# A nanobody against a Helicobacter DUF493 protein

The target is a DUF493 domain-containing protein from an unclassified Helicobacter, and the sequence used may be just one domain of it.

Target: MNDEKKIEYPCVWEYKIFTSDKDYVLKEIANLSSEIKILSSDRQSKNGKYTVIDTSLHVENEEERNSMFTKLRSLKEVHLVI

Starting nanobody: QVQLQESGGGLVQAGGSLRLSCAVSGSSVSIMQVDWYRQAPGKQRELVASLNSNGNIAYADSVKGRFTITRDNAKNTVYLQMNSLKPEDTAVYYCHATILPSEEDLDLYHYWGQGTQVTVSS

Folding the sequences together gives this model.
Amino acid sequence: MNDEKKIEYPCVWEYKIFTSDKDYVLKEIANLSSEIKILSSDRQSKNGKYTVIDTSLHVENEEERNSMFTKLRSLKEVHLVI
Amino acid sequence: QVQLQESGGGLVQAGGSLRLSCAVSGSSVSIMQVDWYRQAPGKQRELVASLNSNGNIAYADSVKGRFTITRDNAKNTVYLQMNSLKPEDTAVYYCHATILPSEEDLDLYHYWGQGTQVTVSS
């Protein structure tokens, strides 16, 4: 990743979602957007408390990227989005 | 040992401004997601703003356009600038941090500050 460099748009942005309830969060992601893609939903933390859902979304600008980040971060059972 | 210390709370008239600080020791804010939460009496704690090292920023609808979260890596501090304050913004504000996991260890490590009171008088 380019440190200090601004993100160029449009781009495909990837969100990693850490959740304690994968099935619930996958359902909510589908409700939020028909355009977000699920790349993986099977990775787990060592302690088994969290599943990582890897996603991607085509974004036209920073506002779209942060709008989706806000929606994902605000879901119940979501503990981290990176 | 990671520790978070909030400051900058106080009493302010409606329409006024405050800047909250969350000073971090024991680790770098550059590898964290830092959140501000608030809890008013008799209400559940709610997310106010979130910022991570990837540059993603989230705001609750109730504060969007009025509050700004920023990070100063040199001071290892995250700020919440609160403008156009309203009585309904009255709450204890908490800083929360999560260390960003590595690909080899996806466990999450969470830290909370003790909170700072914000009171907005009408």

Residues are numbered sequentially along each chain, not by an antibody scheme. Nothing here is measured: the structures are models, and every effect on binding is a computed judgment of the modelled interface.

The starting design spans a helix, a stretch of sheet and a loop on the target. CDR2 lies along the helix, reaching its Arg65, Asn66, Phe69 and Thr70. Arg73, on the same helix, is met by the binder's Asp35 in CDR1 and by framework residues Tyr37 and Leu47. CDR3 covers the target's strand residues Phe18, Leu80 and Ile82 and extends to the loop running from Arg43 to Tyr50. Each round makes one change to the best design so far.

## CDR2 beside the helix

The first round tries Ser50→Gly in CDR2, and the calculation strongly disfavors it. The serine only grazes the target's Phe69 and Arg73, yet without it the model cannot place the binder with confidence. Glycine may leave a gap or loosen the binder's strand, though such light contacts do not settle the cause.

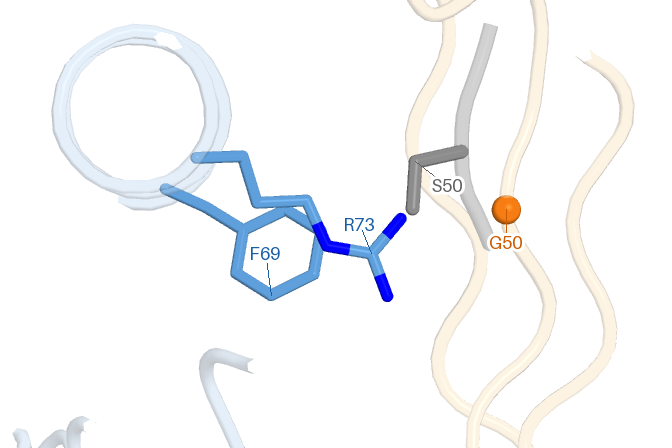
Ser50→Gly near the target's Phe69 and Arg73, with the old side chain in gray, the new one in orange and target residues in blue. The close-ups each come from a single predicted structure, whose polar contacts are dashed; the description keeps to bonds found in a majority of the models.

With Tyr59→Gln, further along CDR2, predicted affinity is far lower. The tyrosine just brushes the target's Thr70, and the variant has no reliable binding mode. So small a contact does not explain the loss, and the ring may matter more to the nanobody's own structure.

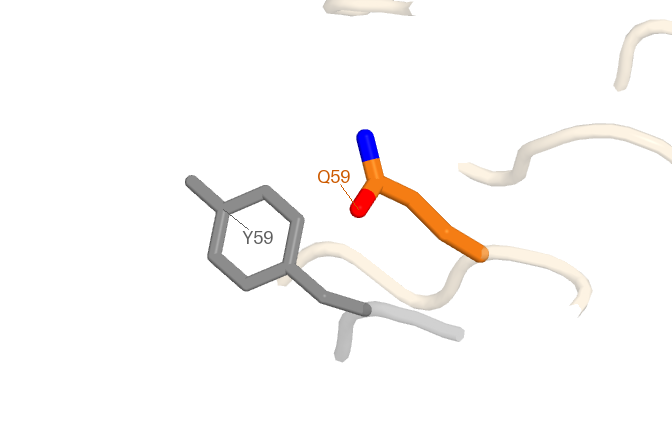
Tyr59→Gln, with no target residue close enough to be drawn.

## CDR3 at the target's loop, and CDR1

Asp107→Ser in CDR3 is expected to hurt badly. The aspartate rests against the target's Lys46 and Asn47, hydrogen bonding to the backbone of both and making a further bond to Asn47. With serine, the model finds no convincing complex. Serine is polar too, but probably too short to span these partners.

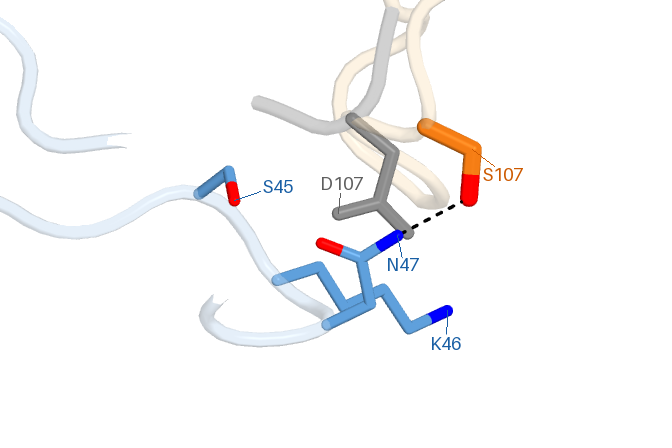
Asp107→Ser beside the target's Ser45, Lys46 and Asn47.

Next comes Gln33→Arg in CDR1, which is heavily disfavored by the calculation. The glutamine lies against the target's Leu80, whereas the arginine variant fails to settle into a dependable position. A longer, positive side chain plausibly fits poorly between that leucine and the target's nearby Arg73.

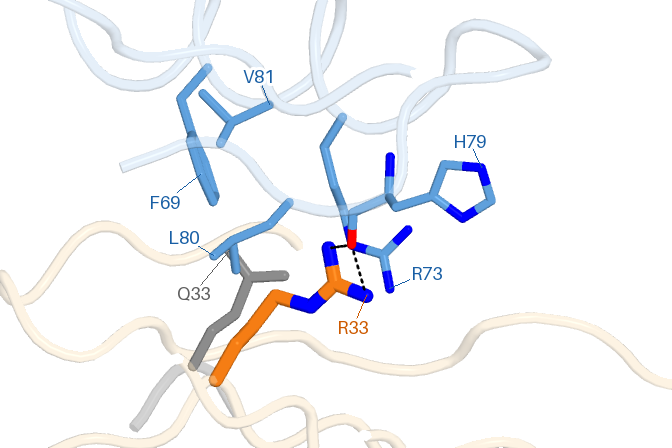
Gln33→Arg among the target's Phe69, Arg73, His79, Leu80 and Val81.

Glu103→Asp in CDR3 gives a much lower predicted affinity. The glutamate forms a salt bridge with the target's Arg43, and the variant's placement is uncertain. Since the charge is unchanged, the likely difficulty is the shorter reach of aspartate or its different backbone preferences.

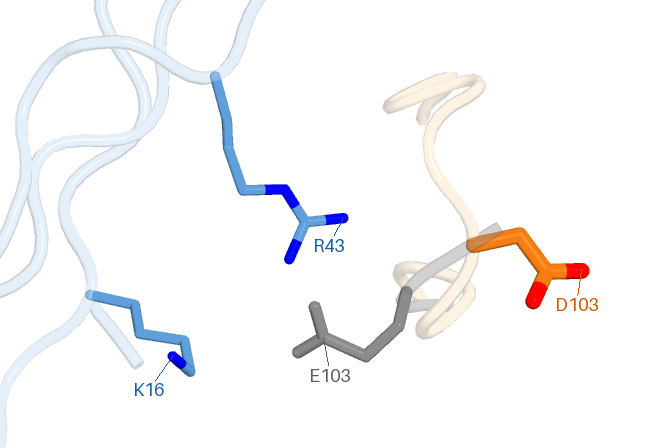
Glu103→Asp with the target's Lys16 and Arg43.

Asp107→Asn is favored by the calculation and is carried forward. Asparagine keeps the hydrogen bonds to the target's Lys46 and Asn47, although it now leans only on Asn47. Meanwhile the binder's Asp105 settles against Lys46 with a backbone-to-backbone hydrogen bond, and its Asn54 touches the target's Trp13. Set beside the serine result, this suggests that position 107 needs reach and hydrogen bonding more than charge.

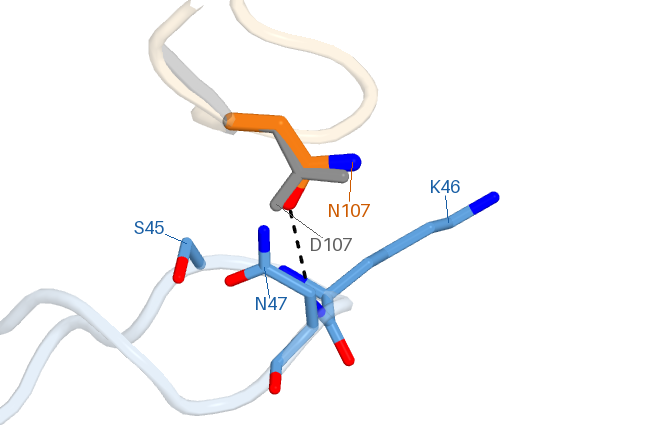
Asp107→Asn beside the target's Ser45, Lys46 and Asn47.

## CDR2 around Arg65 and Thr70

The following round tries Tyr59→Val, and predicted affinity drops steeply. As with glutamine, a residue that hardly meets the target's Thr70 is replaced and the complex can no longer be modelled confidently. A small hydrophobic side chain seems no better a substitute for the ring than a polar one.

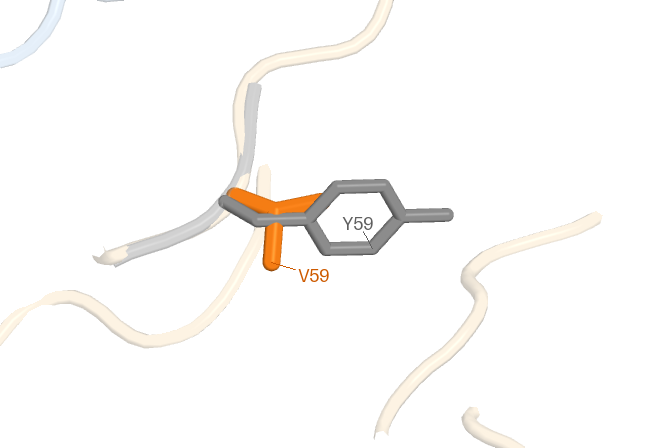
Tyr59→Val, with the variant laid onto the earlier design's pose and no target residue close enough to be drawn.

Asn56→Asp in CDR2 raises predicted affinity and joins Asn107 in the best design so far. The hydrogen bond to the target's Arg65 becomes a salt bridge, while contact with Phe69 stays. Adding a complementary charge without altering shape is the likely benefit. Elsewhere, the binder's Ala58 reaches the target's Arg73 and Leu106 reaches the target's Val52, though binder Asn54 lets go of Trp13.

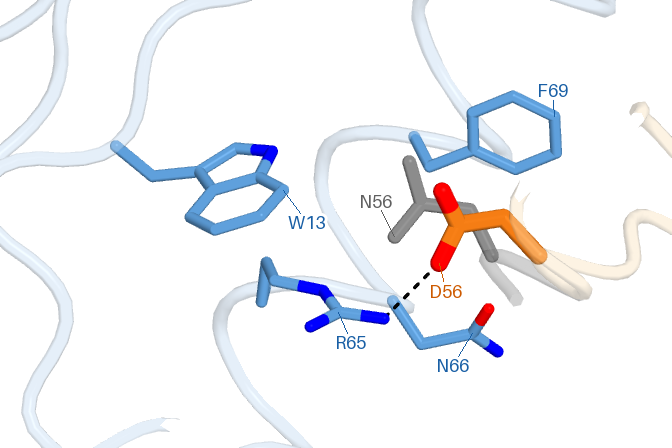
Asn56→Asp with the target's Trp13, Arg65, Asn66 and Phe69.

Tyr59→Phe leaves predicted affinity about the same, so tyrosine stays. Phenylalanine skims the target's Thr70 just as tyrosine does. Taken with glutamine and valine, this points to a need for the aromatic ring, perhaps to support CDR2, while the hydroxyl looks dispensable.

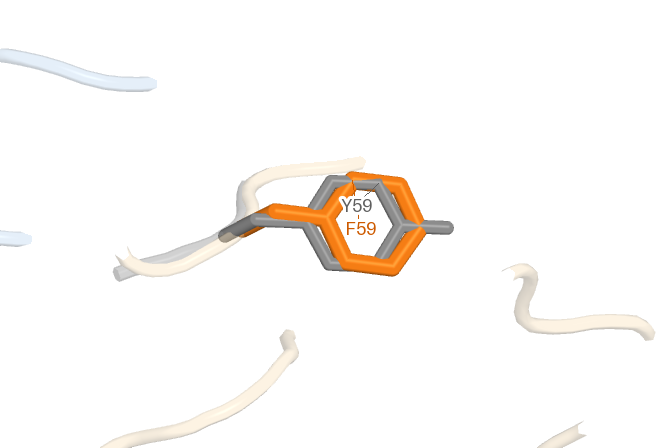
Tyr59→Phe, with no target residue close enough to be drawn.

## Around Lys46, Arg73 and Ile82

For Asp105→Asn in CDR3, the calculation is strongly unfavorable. The aspartate lies against the target's Lys46 and pairs with its backbone, but asparagine makes no lasting contact, and the binder's Asn107 also loses a hydrogen bond to the target's Asn47. The charge may draw CDR3 toward the lysine or hold the loop in shape. The same swap that suits position 107 does not transfer here.

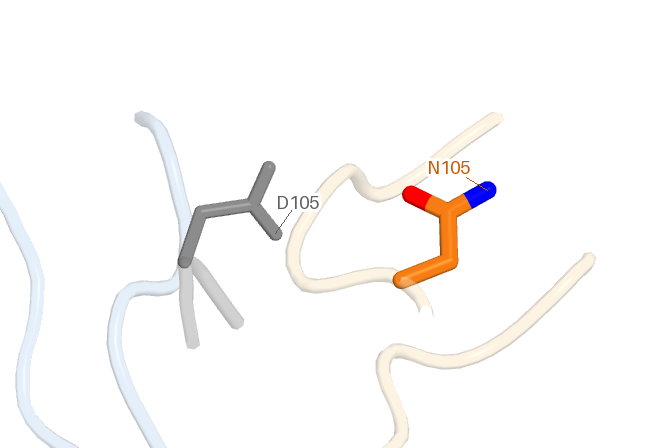
Asp105→Asn, with the old binder laid onto the new pose and no target residue close enough to be drawn.

Asp35→Tyr in CDR1 is expected to hurt a great deal. It removes the salt bridge to the target's Arg73, and no trustworthy complex emerges. The arginine presumably needs its counter-charge where it lies against the nanobody, and a large ring could also crowd the site.

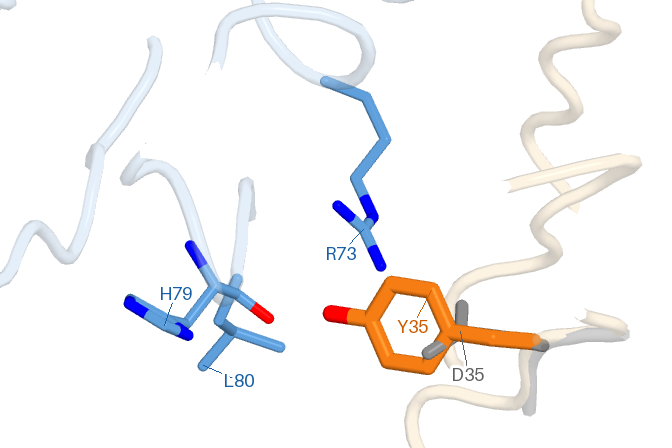
Asp35→Tyr, with the variant laid onto the earlier design's pose, near the target's Arg73, His79 and Leu80.

Asn54→His in CDR2 is expected to help, and it is kept alongside Asp56 and Asn107. Asparagine only brushes the target's Ile82, while the histidine ring sits against it. The binder's Gly55 gains a backbone hydrogen bond to the target's Arg65, and Asp56 now touches and hydrogen bonds to the target's Trp13. In exchange, the binder's Ala58, Leu100 and Pro101 lose contact with Arg73, Ile82 and Phe18, respectively. Better seating of the CDR2 turn appears to outweigh those losses.

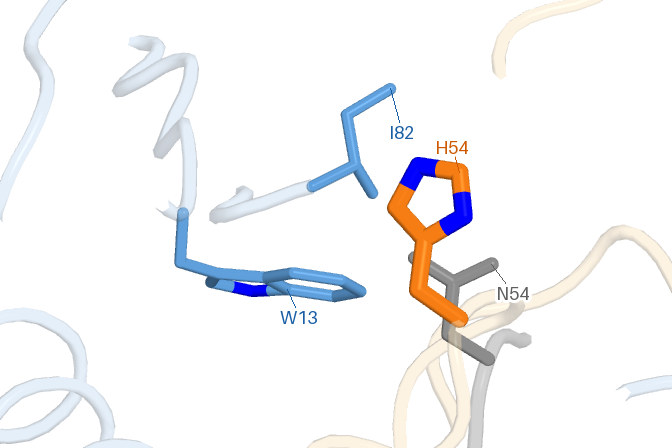
Asn54→His beside the target's Trp13 and Ile82.

With Asp35→Ile, predicted affinity falls sharply. The salt bridge to the target's Arg73 is again gone, and the model is unsure where the binder belongs. Isoleucine is smaller than tyrosine and fares just as poorly, so the missing charge is the simplest explanation for both.

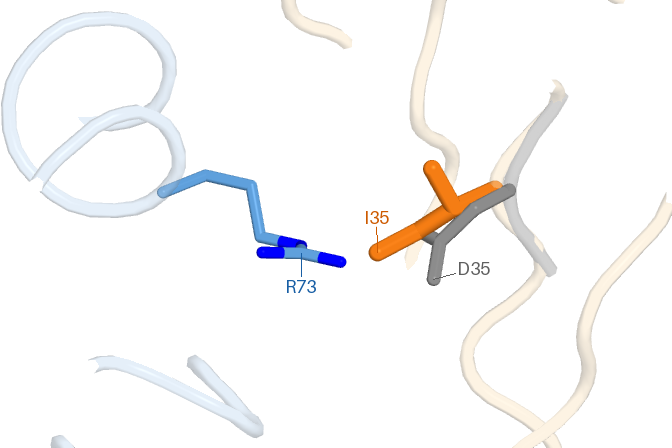
Asp35→Ile, with the variant laid onto the earlier design's pose, near the target's Arg73.

## The sheet and its flanking contacts

Thr98→Ser in CDR3 makes no real difference to predicted affinity and is not adopted. Threonine rests on the target's Leu80, whereas serine only skims it and His79. The binder's Ser50 gains contact with the target's Phe69, while Asp56 no longer lies against Trp13. The threonine methyl appears to contribute little.

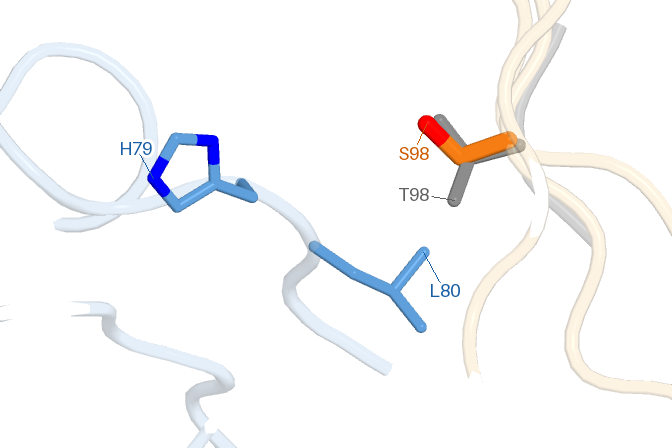
Thr98→Ser near the target's His79 and Leu80.

Ile57→Pro in CDR2 is strongly disfavored. Isoleucine hydrogen bonds through its backbone to the target's Asn66, but proline, which has no backbone NH, loses that bond and only grazes Phe69 and Thr70. The binder's Asn52, Gly55 and Asp56 also lose hydrogen bonds to the target's Val81, Arg65 and Trp13, respectively, and Asp56 ends up near the like-charged target residue Glu62. Regained contacts from binder Ala58 and Leu100 do not make up for what looks like a displaced CDR2.

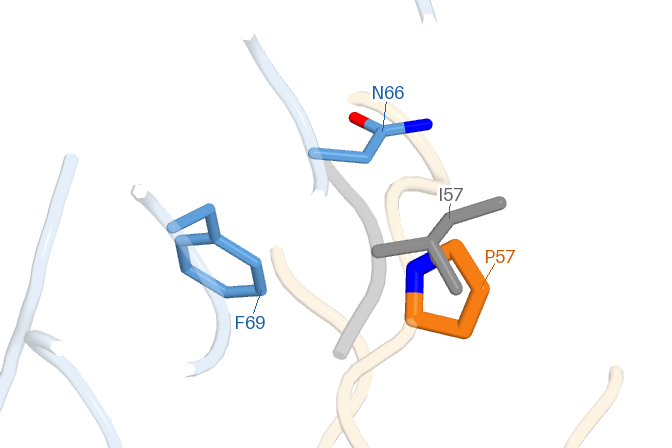
Ile57→Pro near the target's Asn66 and Phe69.

Ser53→Pro, also in CDR2, is roughly neutral in the calculation, and serine remains. Proline sits more fully against the target's Ile82 than serine does, but the binder's Asp56 stops resting on Trp13, and the two effects may cancel. Unlike position 57, this one has no backbone bond to the target to lose.

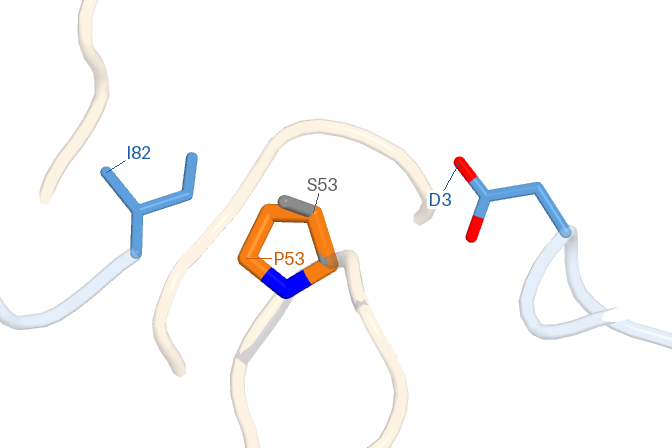
Ser53→Pro with the target's Asp3 and Ile82.

Asn107→Glu in CDR3 leaves predicted affinity essentially unchanged, so asparagine is retained. Glutamate keeps the contact and hydrogen bonds with the target's Asn47 but drops the bond to the Lys46 backbone. Negative charge is therefore tolerated in this background, and of the residues tried here only the short serine fares very badly.

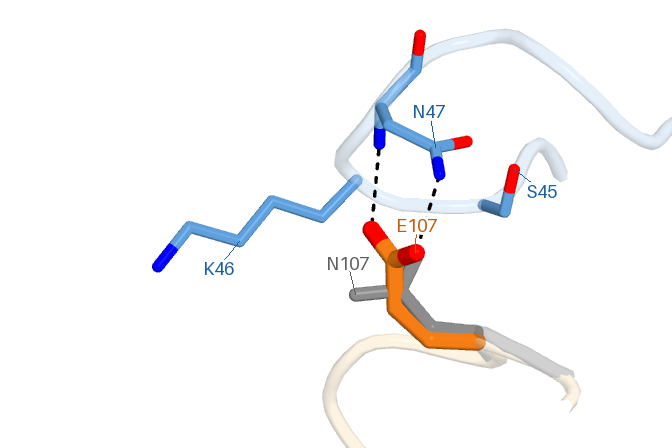
Asn107→Glu beside the target's Ser45, Lys46 and Asn47.

Leu108→Tyr in CDR3 brings a much lower predicted affinity. Leucine nestles among the target's Phe18, Tyr50 and Leu80. Tyrosine keeps Tyr50 and reaches His79 but leaves the other two. The binder's His110 loses its hydrogen bond to the target's Tyr50 and Asp56 parts from Trp13, while Leu106 picks up Arg43. The ring is probably too large for this hydrophobic hollow and shifts the binder.

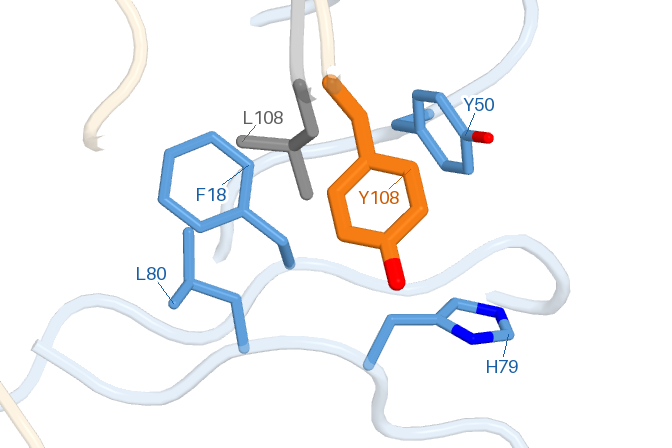
Leu108→Tyr among the target's Phe18, Tyr50, His79 and Leu80.

His54→Tyr in CDR2 is expected to hurt, though more moderately, and histidine stays. Tyrosine still lies against the target's Ile82, and the binder's Ala58 regains Arg73. However, the Gly55 bond to the target's Arg65 and the Asp56 contacts with Trp13, which arrived with histidine, disappear. Covering Ile82 is evidently not enough, and the smaller ring seems to position the turn better.

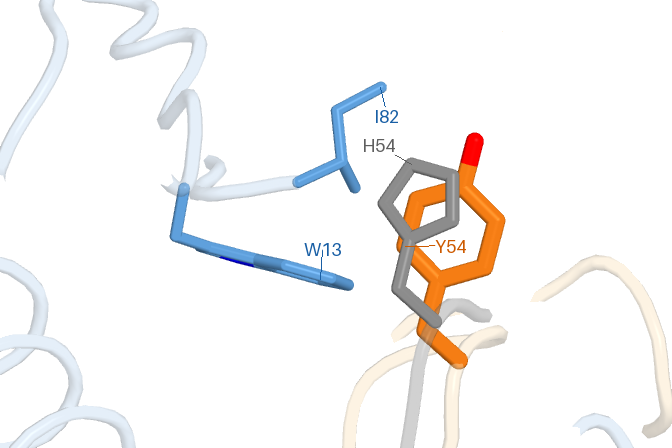
His54→Tyr beside the target's Trp13 and Ile82.

## What the target wants from a binder

The best design overall carries Asn54→His/Asn56→Asp/Asp107→Asn. Its predicted affinity is far higher than that of the starting design, and its interface is modelled with confidence.

Final nanobody: QVQLQESGGGLVQAGGSLRLSCAVSGSSVSIMQVDWYRQAPGKQRELVASLNSHGDIAYADSVKGRFTITRDNAKNTVYLQMNSLKPEDTAVYYCHATILPSEEDLNLYHYWGQGTQVTVSS

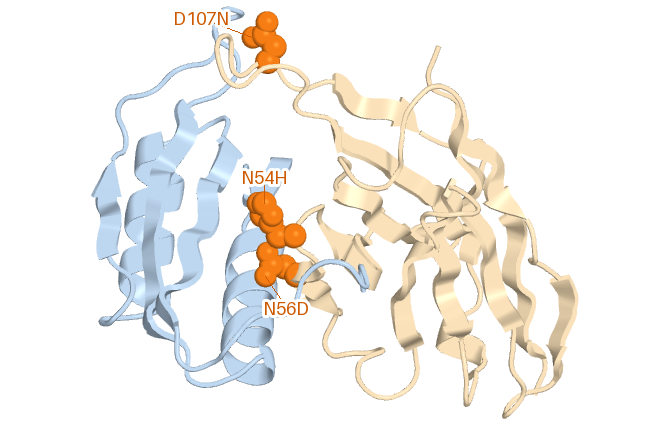
The whole final complex, with the target in pale blue, the binder in pale orange and the side chains that differ from the start as orange spheres.

Along the helix, the predictions favor acidic partners for the target's arginines: binder Asp35 for Arg73 and Asp56 for Arg65. In the final model, the binder's Tyr37 and Ser50 also hydrogen bond to Arg73, and Gln33 bonds to the backbone of the target's His79 and Val81. CDR2 does best with a compact ring at position 54 against Ile82, an available backbone NH at 57 for Asn66, and an aromatic residue at 59.

On the sheet, they favor leucine at binder position 108, covering the target's Phe18 and Leu80 together with Leu100. At the target's Lys46 and Asn47, they favor aspartate at 105 and a hydrogen-bonding side chain longer than serine at 107, with asparagine preferred to aspartate and glutamate about equal to asparagine. Glutamate is preferred to aspartate at 103, although its Arg43 salt bridge is not among the final contacts.

The calculation argues against removing the charge at binder positions 35 or 105, and against arginine at 33, glycine at 50, proline at 57, a non-aromatic residue at 59, and tyrosine at 54 or 108. Positions 53 and 98 show some latitude. Overall, this surface is predicted to reward modest adjustments of charge and shape that preserve the backbone hydrogen bonds of CDR2 and CDR3.